# Shaping a minibinder against an acyl carrier protein

A serine at the head of a helix marks this site, with hydrophobic side chains just beyond it and acidic ones farther along. The target is an acyl carrier protein from Ekhidna, and the binder is a 94-residue minibinder. Every structure and outcome here reflects a computational prediction, and none comes from an experiment.

Target sequence: MDKTKIQSELLDIIDAYLPDEIDPSNITFDQHLINDLKINSVHIVDIILDIEEQFGITIEDESIGKINTVGDALELVQSRISK

Starting binder: SLPPYKLDLDDEEKERLRLFAKKYGVSLFLAEEDEEAAIPGFIRARKNGRAFNFTFGDRDSQLRIRDSNREVIKEKRIKSVDELIREVKEFLSQ

The serine is target S41. The binder lays a sheet across the nearby V42, I44, V45 and I64, while its arginines reach target D46, D50, E52, E53 and D61. Each candidate is compared with the parent, the best design up to that point. All substitutions are in the binder.

## L to F at position 28, A to E at position 37

This pair is predicted to be neutral, and the parent stays. Position 28, on the first strand, only grazes target D61 with either side chain. Loop position 37 brushes target G65 and N68, adding K66 as glutamate. Binder D60 gains a hydrogen bond to target S41, without evident benefit. Both substituted positions seem peripheral enough to accept larger residues.

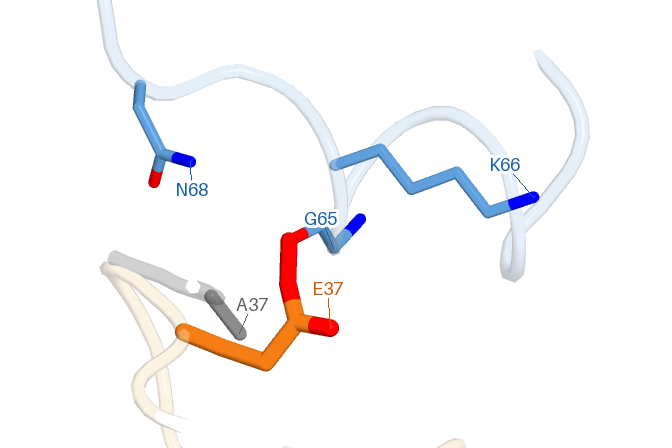
A to E at position 37 beside target G65, K66 and N68, with the old side chain gray, the new one orange and target residues blue. Only one of the repeated predictions is pictured each time, with dashes for its possible hydrogen bonds; a bond that most other predictions lack is treated as absent in the text.

## A to I at position 38, I to K at position 39

The calculation disfavors this candidate. In the parent's loop, A38 rests against target N68 and hydrogen-bonds to it through the backbone, while I39 contacts target I44. The candidate cannot be placed reliably. A branched residue may crowd the loop, or lysine's charge may suit the hydrophobic contact poorly.

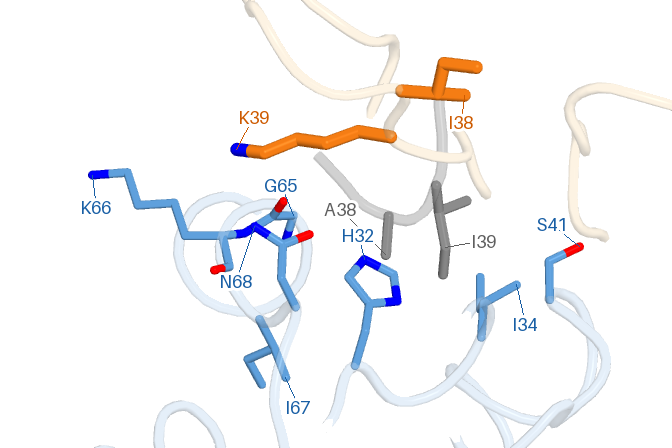
A to I at position 38 and I to K at position 39, overlaid on the parent's pose near target I34, S41 and N68.

## I to N at position 39, N to Y at position 53, R to A at position 64

These substitutions are expected to reduce affinity greatly. Besides altering the loop's contact with target I44, they replace third-strand N53, which touches target V45 and hydrogen-bonds to D46, and fourth-strand R64, which forms a salt bridge with D46. No dependable pose emerges. Disturbing two partners of one aspartate is a plausible cause.

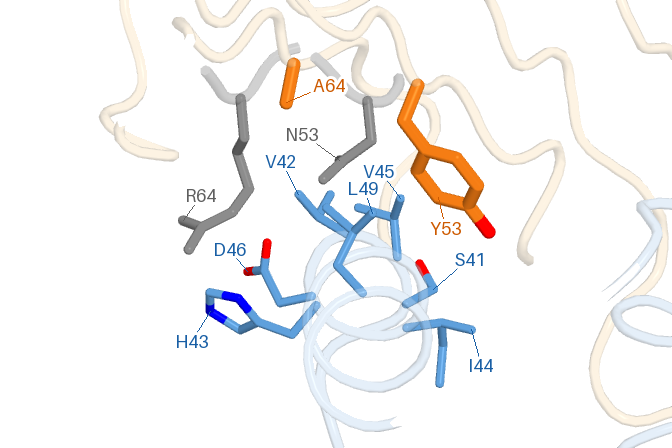
N to Y at position 53 and R to A at position 64, near target V42, H43, V45 and D46.

## R to Q at position 44, D to S at position 60

This candidate is predicted to bind far more weakly, and its placement is uncertain. Binder R44, on the second strand, lies against target V45 and I64, pairs with E52 and D61, and hydrogen-bonds to the I59 backbone. Glutamine lacks its charge and reach. Loop residue D60 merely skims target N40, so the arginine is the likelier loss.

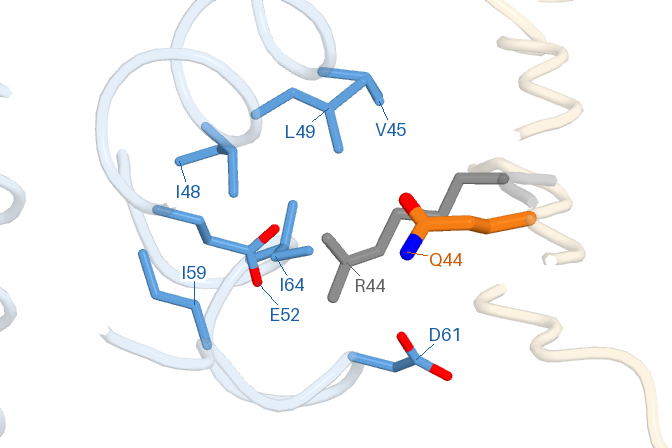
R to Q at position 44 among target V45, E52, I59, D61 and I64.

## L to V at position 28, F to S at position 29

These first-strand substitutions are expected to hurt, and the model settles on no clear arrangement. Binder L28 hardly meets the target, but F29 covers target D61, E62 and G65. Glycine leaves room for a ring to lie close to the helix, a surface that serine probably cannot cover.

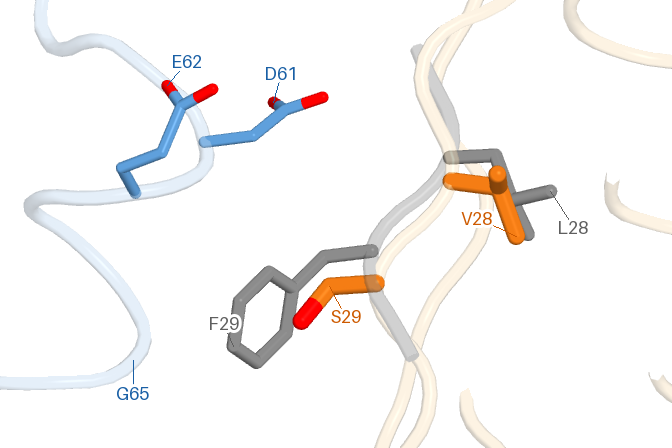
L to V at position 28 and F to S at position 29, facing target D61, E62 and G65.

## F to L at position 42, R to V at position 70

The pair is predicted to be deleterious. The parent's second-strand F42 sits against target V45, D61 and I64, and its loop residue R70 forms salt bridges with target D50 and E53. Leucine offers less surface and valine no charge. Either could matter, and there is no trustworthy pose to consult.

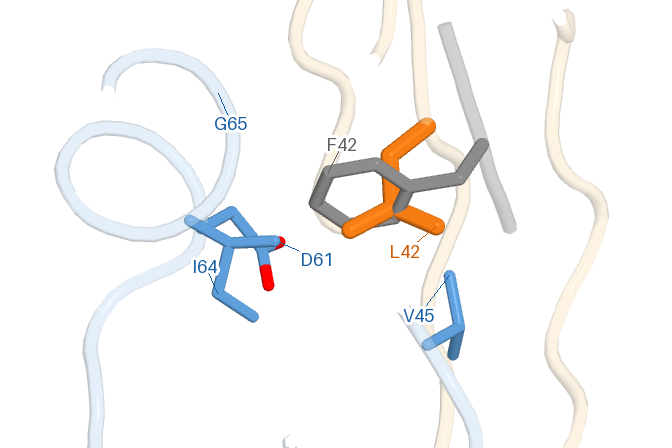
F to L at position 42 near target V45, D61 and I64.

## I to H at position 39, F to D at position 42, R to K at position 70

This combination is strongly disfavored by the calculation, with no reliable pose. Lysine keeps the charge facing target D50 and E53, but histidine makes the contact with I44 more polar. Aspartate looks the most costly, since it would put a negative charge beside hydrophobic V45 and I64 and acidic D61.

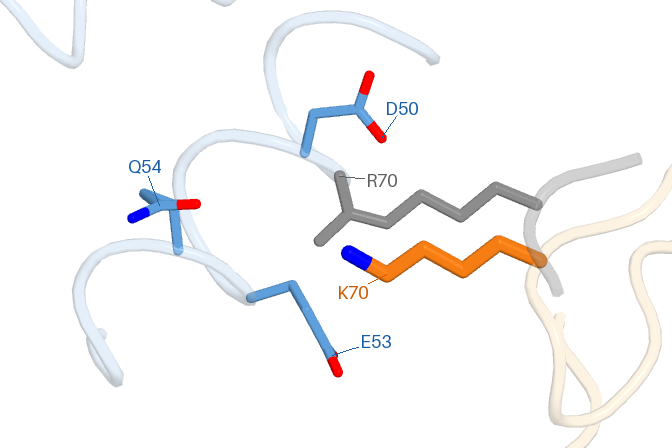
R to K at position 70 beside target D50, E53 and Q54.

## E to Q at position 36, F to N at position 42

A large drop in affinity is expected here. Loop residue E36 has only a glancing contact with target N68, so suspicion falls on the loss of F42's ring from target V45 and I64. The complex is too uncertain to inspect, but even an uncharged polar residue seems a poor replacement.

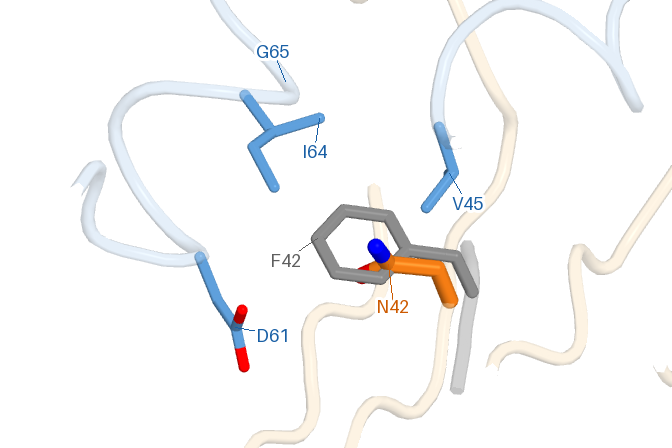
F to N at position 42 opposite target V45, D61 and I64.

## A to N at position 37, F to I at position 42, T to I at position 55

This candidate is predicted to bind more weakly and finds no convincing pose. Position 37 is marginal in the parent. Isoleucine at 42 stays hydrophobic but lacks the flat ring, while at third-strand position 55 it adds bulk where threonine already meets target V42 and V45. Shape may therefore matter alongside hydrophobicity.

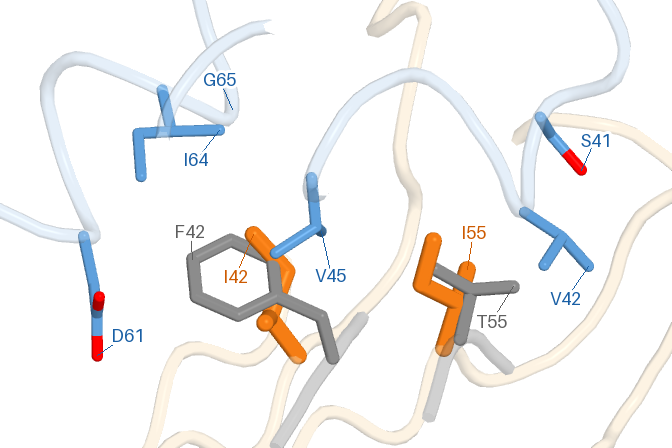
F to I at position 42 and T to I at position 55, near target V42, V45 and I64.

## I to L at position 39, R to K at position 70

These loop substitutions are predicted to be neutral, so the starting design remains the parent. Leucine keeps the contact with target I44 and adds S41. Lysine retains the salt bridges to target D50 and E53, though with less packing. Preserving the chemical character seems sufficient at both positions.

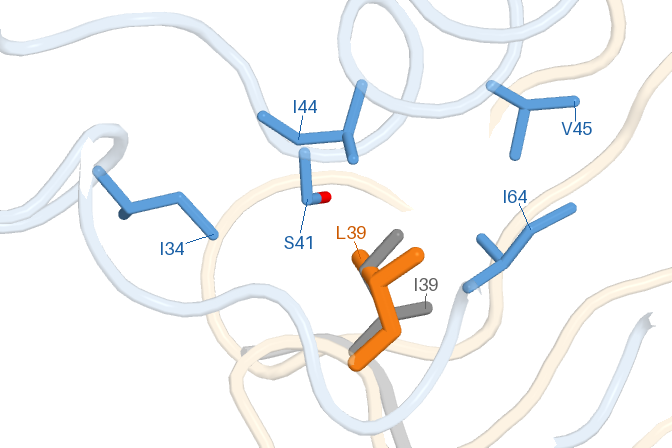
I to L at position 39 near target S41 and I44.

## Q to L at position 62, R to H at position 64

This fourth-strand pair is expected to enhance affinity and becomes the parent. Leucine packs against target V42, which glutamine scarcely reached. Histidine hydrogen-bonds to target D46 and rests on it, giving up arginine's salt bridge and its contacts with V42 and H43.

Elsewhere, binder T55 and D58 gain hydrogen bonds to target V42 and S41, respectively, and R66 reaches target L49, while F29 loses contact with D61 and E62. Better packing around V42 may explain the gain, though neither substitution is tested alone.

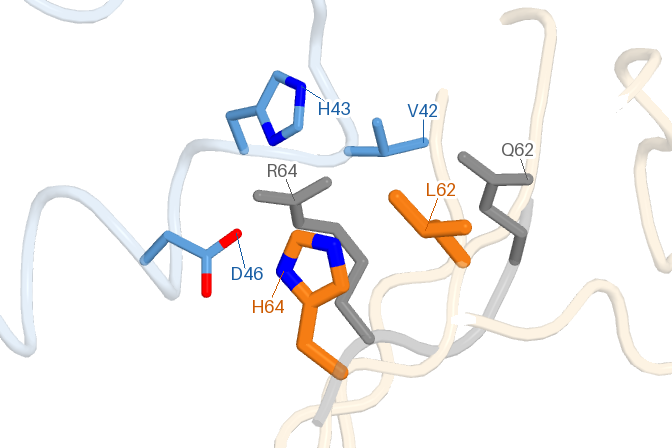
Q to L at position 62 and R to H at position 64, beside target V42, H43 and D46.

## I to Y at position 39, H to S at position 64

The calculation disfavors this pair. Tyrosine keeps the loop against target I44 and adds a hydrogen bond to the target I64 backbone, but loses the parent's contact with S41. Serine still hydrogen-bonds to target D46 without packing against it. The extra bond apparently does not make up for the poorer fit.

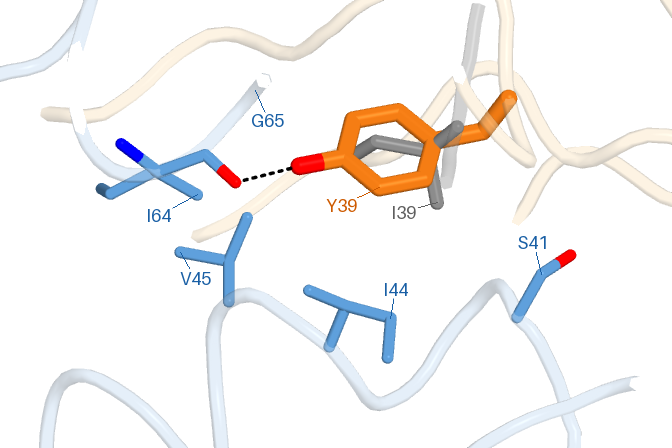
I to Y at position 39 near target S41, I44 and I64.

## E to M at position 33, T to A at position 55, H to R at position 64

This candidate is predicted to bind more tightly, and all three substitutions carry forward. Loop position 33 has no consistent target contact in either form. Alanine still touches target V42 but gives up threonine's hydrogen bond to that backbone, and binder R44 loses contact with target V45. Arginine restores the salt bridge to target D46, a possible source of the gain. Since histidine arrived together with L62, its earlier success need not mean it suited the position better.

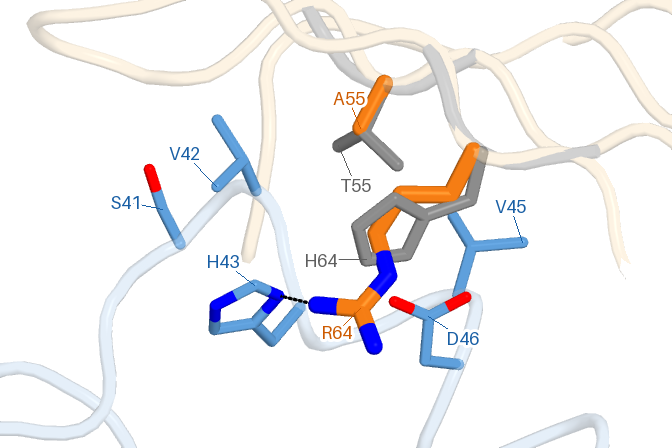
T to A at position 55 and H to R at position 64, near target V42, H43 and D46.

## A to P at position 38, D to G at position 58

These loop substitutions are predicted to be highly deleterious, leaving the binder without a clear placement. In this parent, A38 only skirts target I34, G65, I67 and N68, whereas D58 hydrogen-bonds to target S41. Proline restricts the backbone and removes its amide hydrogen, while glycine loosens it and removes a polar side chain. Either loop could be misshapen as a result.

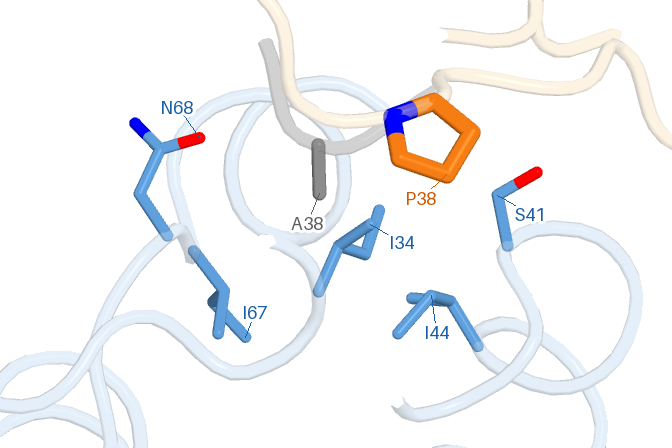
A to P at position 38, superimposed on the parent's pose near target I34, I67 and N68.

## L to A at position 19, N to S at position 53

This pair is expected to help and gives the new parent. Position 19, in the first helix, makes no lasting target contact. Serine at 53 keeps asparagine's contact with target V45 and its hydrogen bond to D46.

Around them, binder F29 regains target E62, A38 settles against N68, and binder R46 hydrogen-bonds to the target L49 backbone. Binder S27 loses its bond to target D61, and I39 and D58 each lose an interaction with S41. The smaller serine may let the sheet reseat, but the contacts offer no clear explanation.

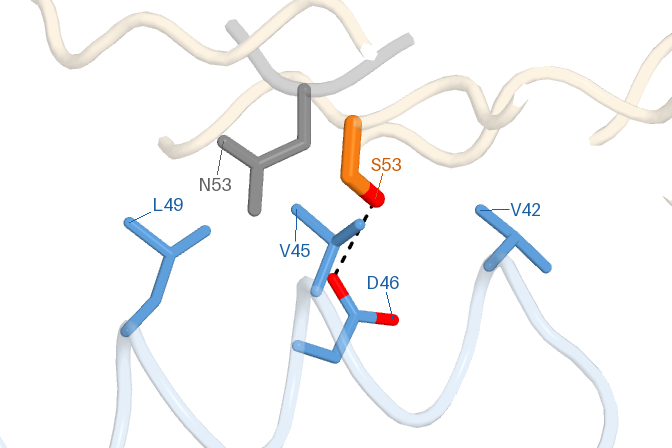
N to S at position 53 beside target V45 and D46.

## I to Q at position 43, S to T at position 53, R to Q at position 70

The calculation strongly disfavors this candidate and yields no credible pose. Second-strand I43 has little contact with target V45, so glutamine might act through the binder's own fold. Threonine adds a branch near target V45 and D46, and glutamine at 70 removes the charge that paired with D50 and E53. Their effects cannot be separated.

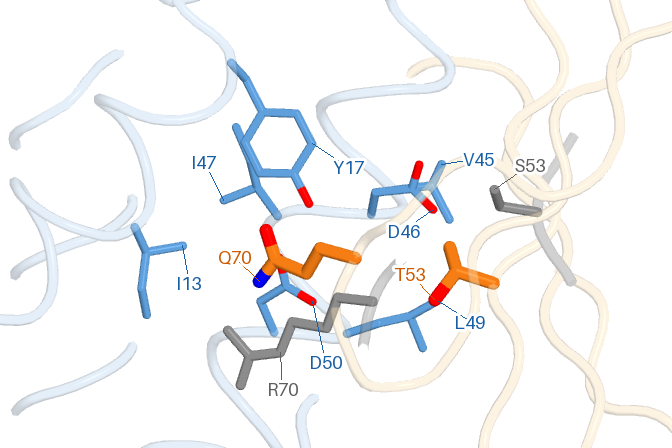
S to T at position 53 and R to Q at position 70, overlaid on the parent's pose near target V45, D46 and D50.

## I to F at position 39, R to K at position 46, R to L at position 64

This candidate is predicted to bind much more weakly. Phenylalanine extends the loop's contact from target I44 to S41 and V45, and binder S27 and R44 regain contacts. However, second-strand R46 had packed against target L49, bonded to its backbone and paired with E52, whereas lysine just grazes L49. Leucine at 64 keeps target V42 but loses H43 and the D46 salt bridge. The lost polar interactions probably outweigh the added packing.

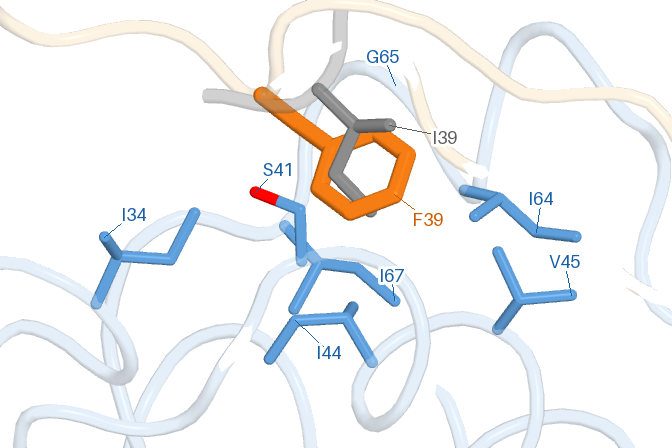
I to F at position 39 among target S41, I44 and V45.

## F to P at position 29, R to M at position 70

These substitutions are expected to hurt badly. Proline, an awkward strand residue, barely reaches target D61, where phenylalanine covered D61, E62 and G65. Methionine lies against target L49 and E53 but cannot form arginine's salt bridges. Binder S27 and D60 gain hydrogen bonds, while R46, A55 and D58 lose contacts, suggesting that the disturbance spreads across the sheet.

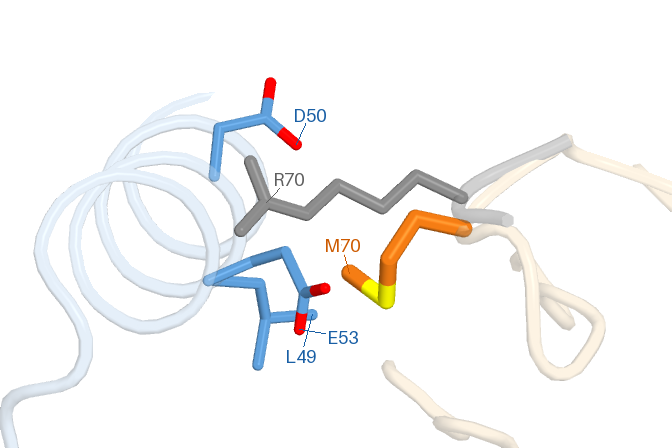
R to M at position 70 near target L49, D50 and E53, with the parent laid onto the candidate's pose.

## What this target wants from a binder

The best design is the parent established by L to A at position 19 and N to S at position 53. It also carries M33, A55 and L62, with position 64 back to arginine. The calculation favors it by a wide margin over the start and models its interface with confidence.

Final binder: SLPPYKLDLDDEEKERLRAFAKKYGVSLFLAEMDEEAAIPGFIRARKNGRAFSFAFGDRDSLLRIRDSNREVIKEKRIKSVDELIREVKEFLSQ

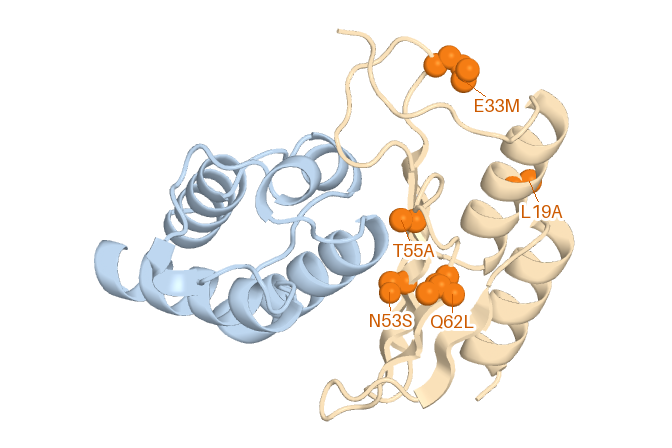
The final complex, with the target pale blue, the binder pale orange and side chains that differ from the start as orange spheres.

The predictions favor a hydrophobic center bordered by positive charge. Binder F42 covers target V45 and I64, F29 lies over G65 and its acidic neighbors, and isoleucine or leucine at 39 meets I44. Around these, binder R44 pairs with target E52 and D61, R46 with E52, R64 with D46, and R66, which is never varied, with D46 and D50. Position 70 accepts arginine or lysine opposite D50 and E53.

Where the sheet approaches target S41, V42 and V45, the favored design uses small residues, S53 and A55, with D58 hydrogen-bonding to the S41 and V42 backbone. Leucine at 62 arrives with a predicted gain, although it is not among the final design's main contacts.

Because the substitutions come in groups, individual preferences remain inferences. The predictions argue against replacing either phenylalanine, putting polar residues at 39, adding bulk at 38, 53 or 55, placing proline at 29 or 38, and trading the salt bridges along the acidic border for extra hydrophobic contact.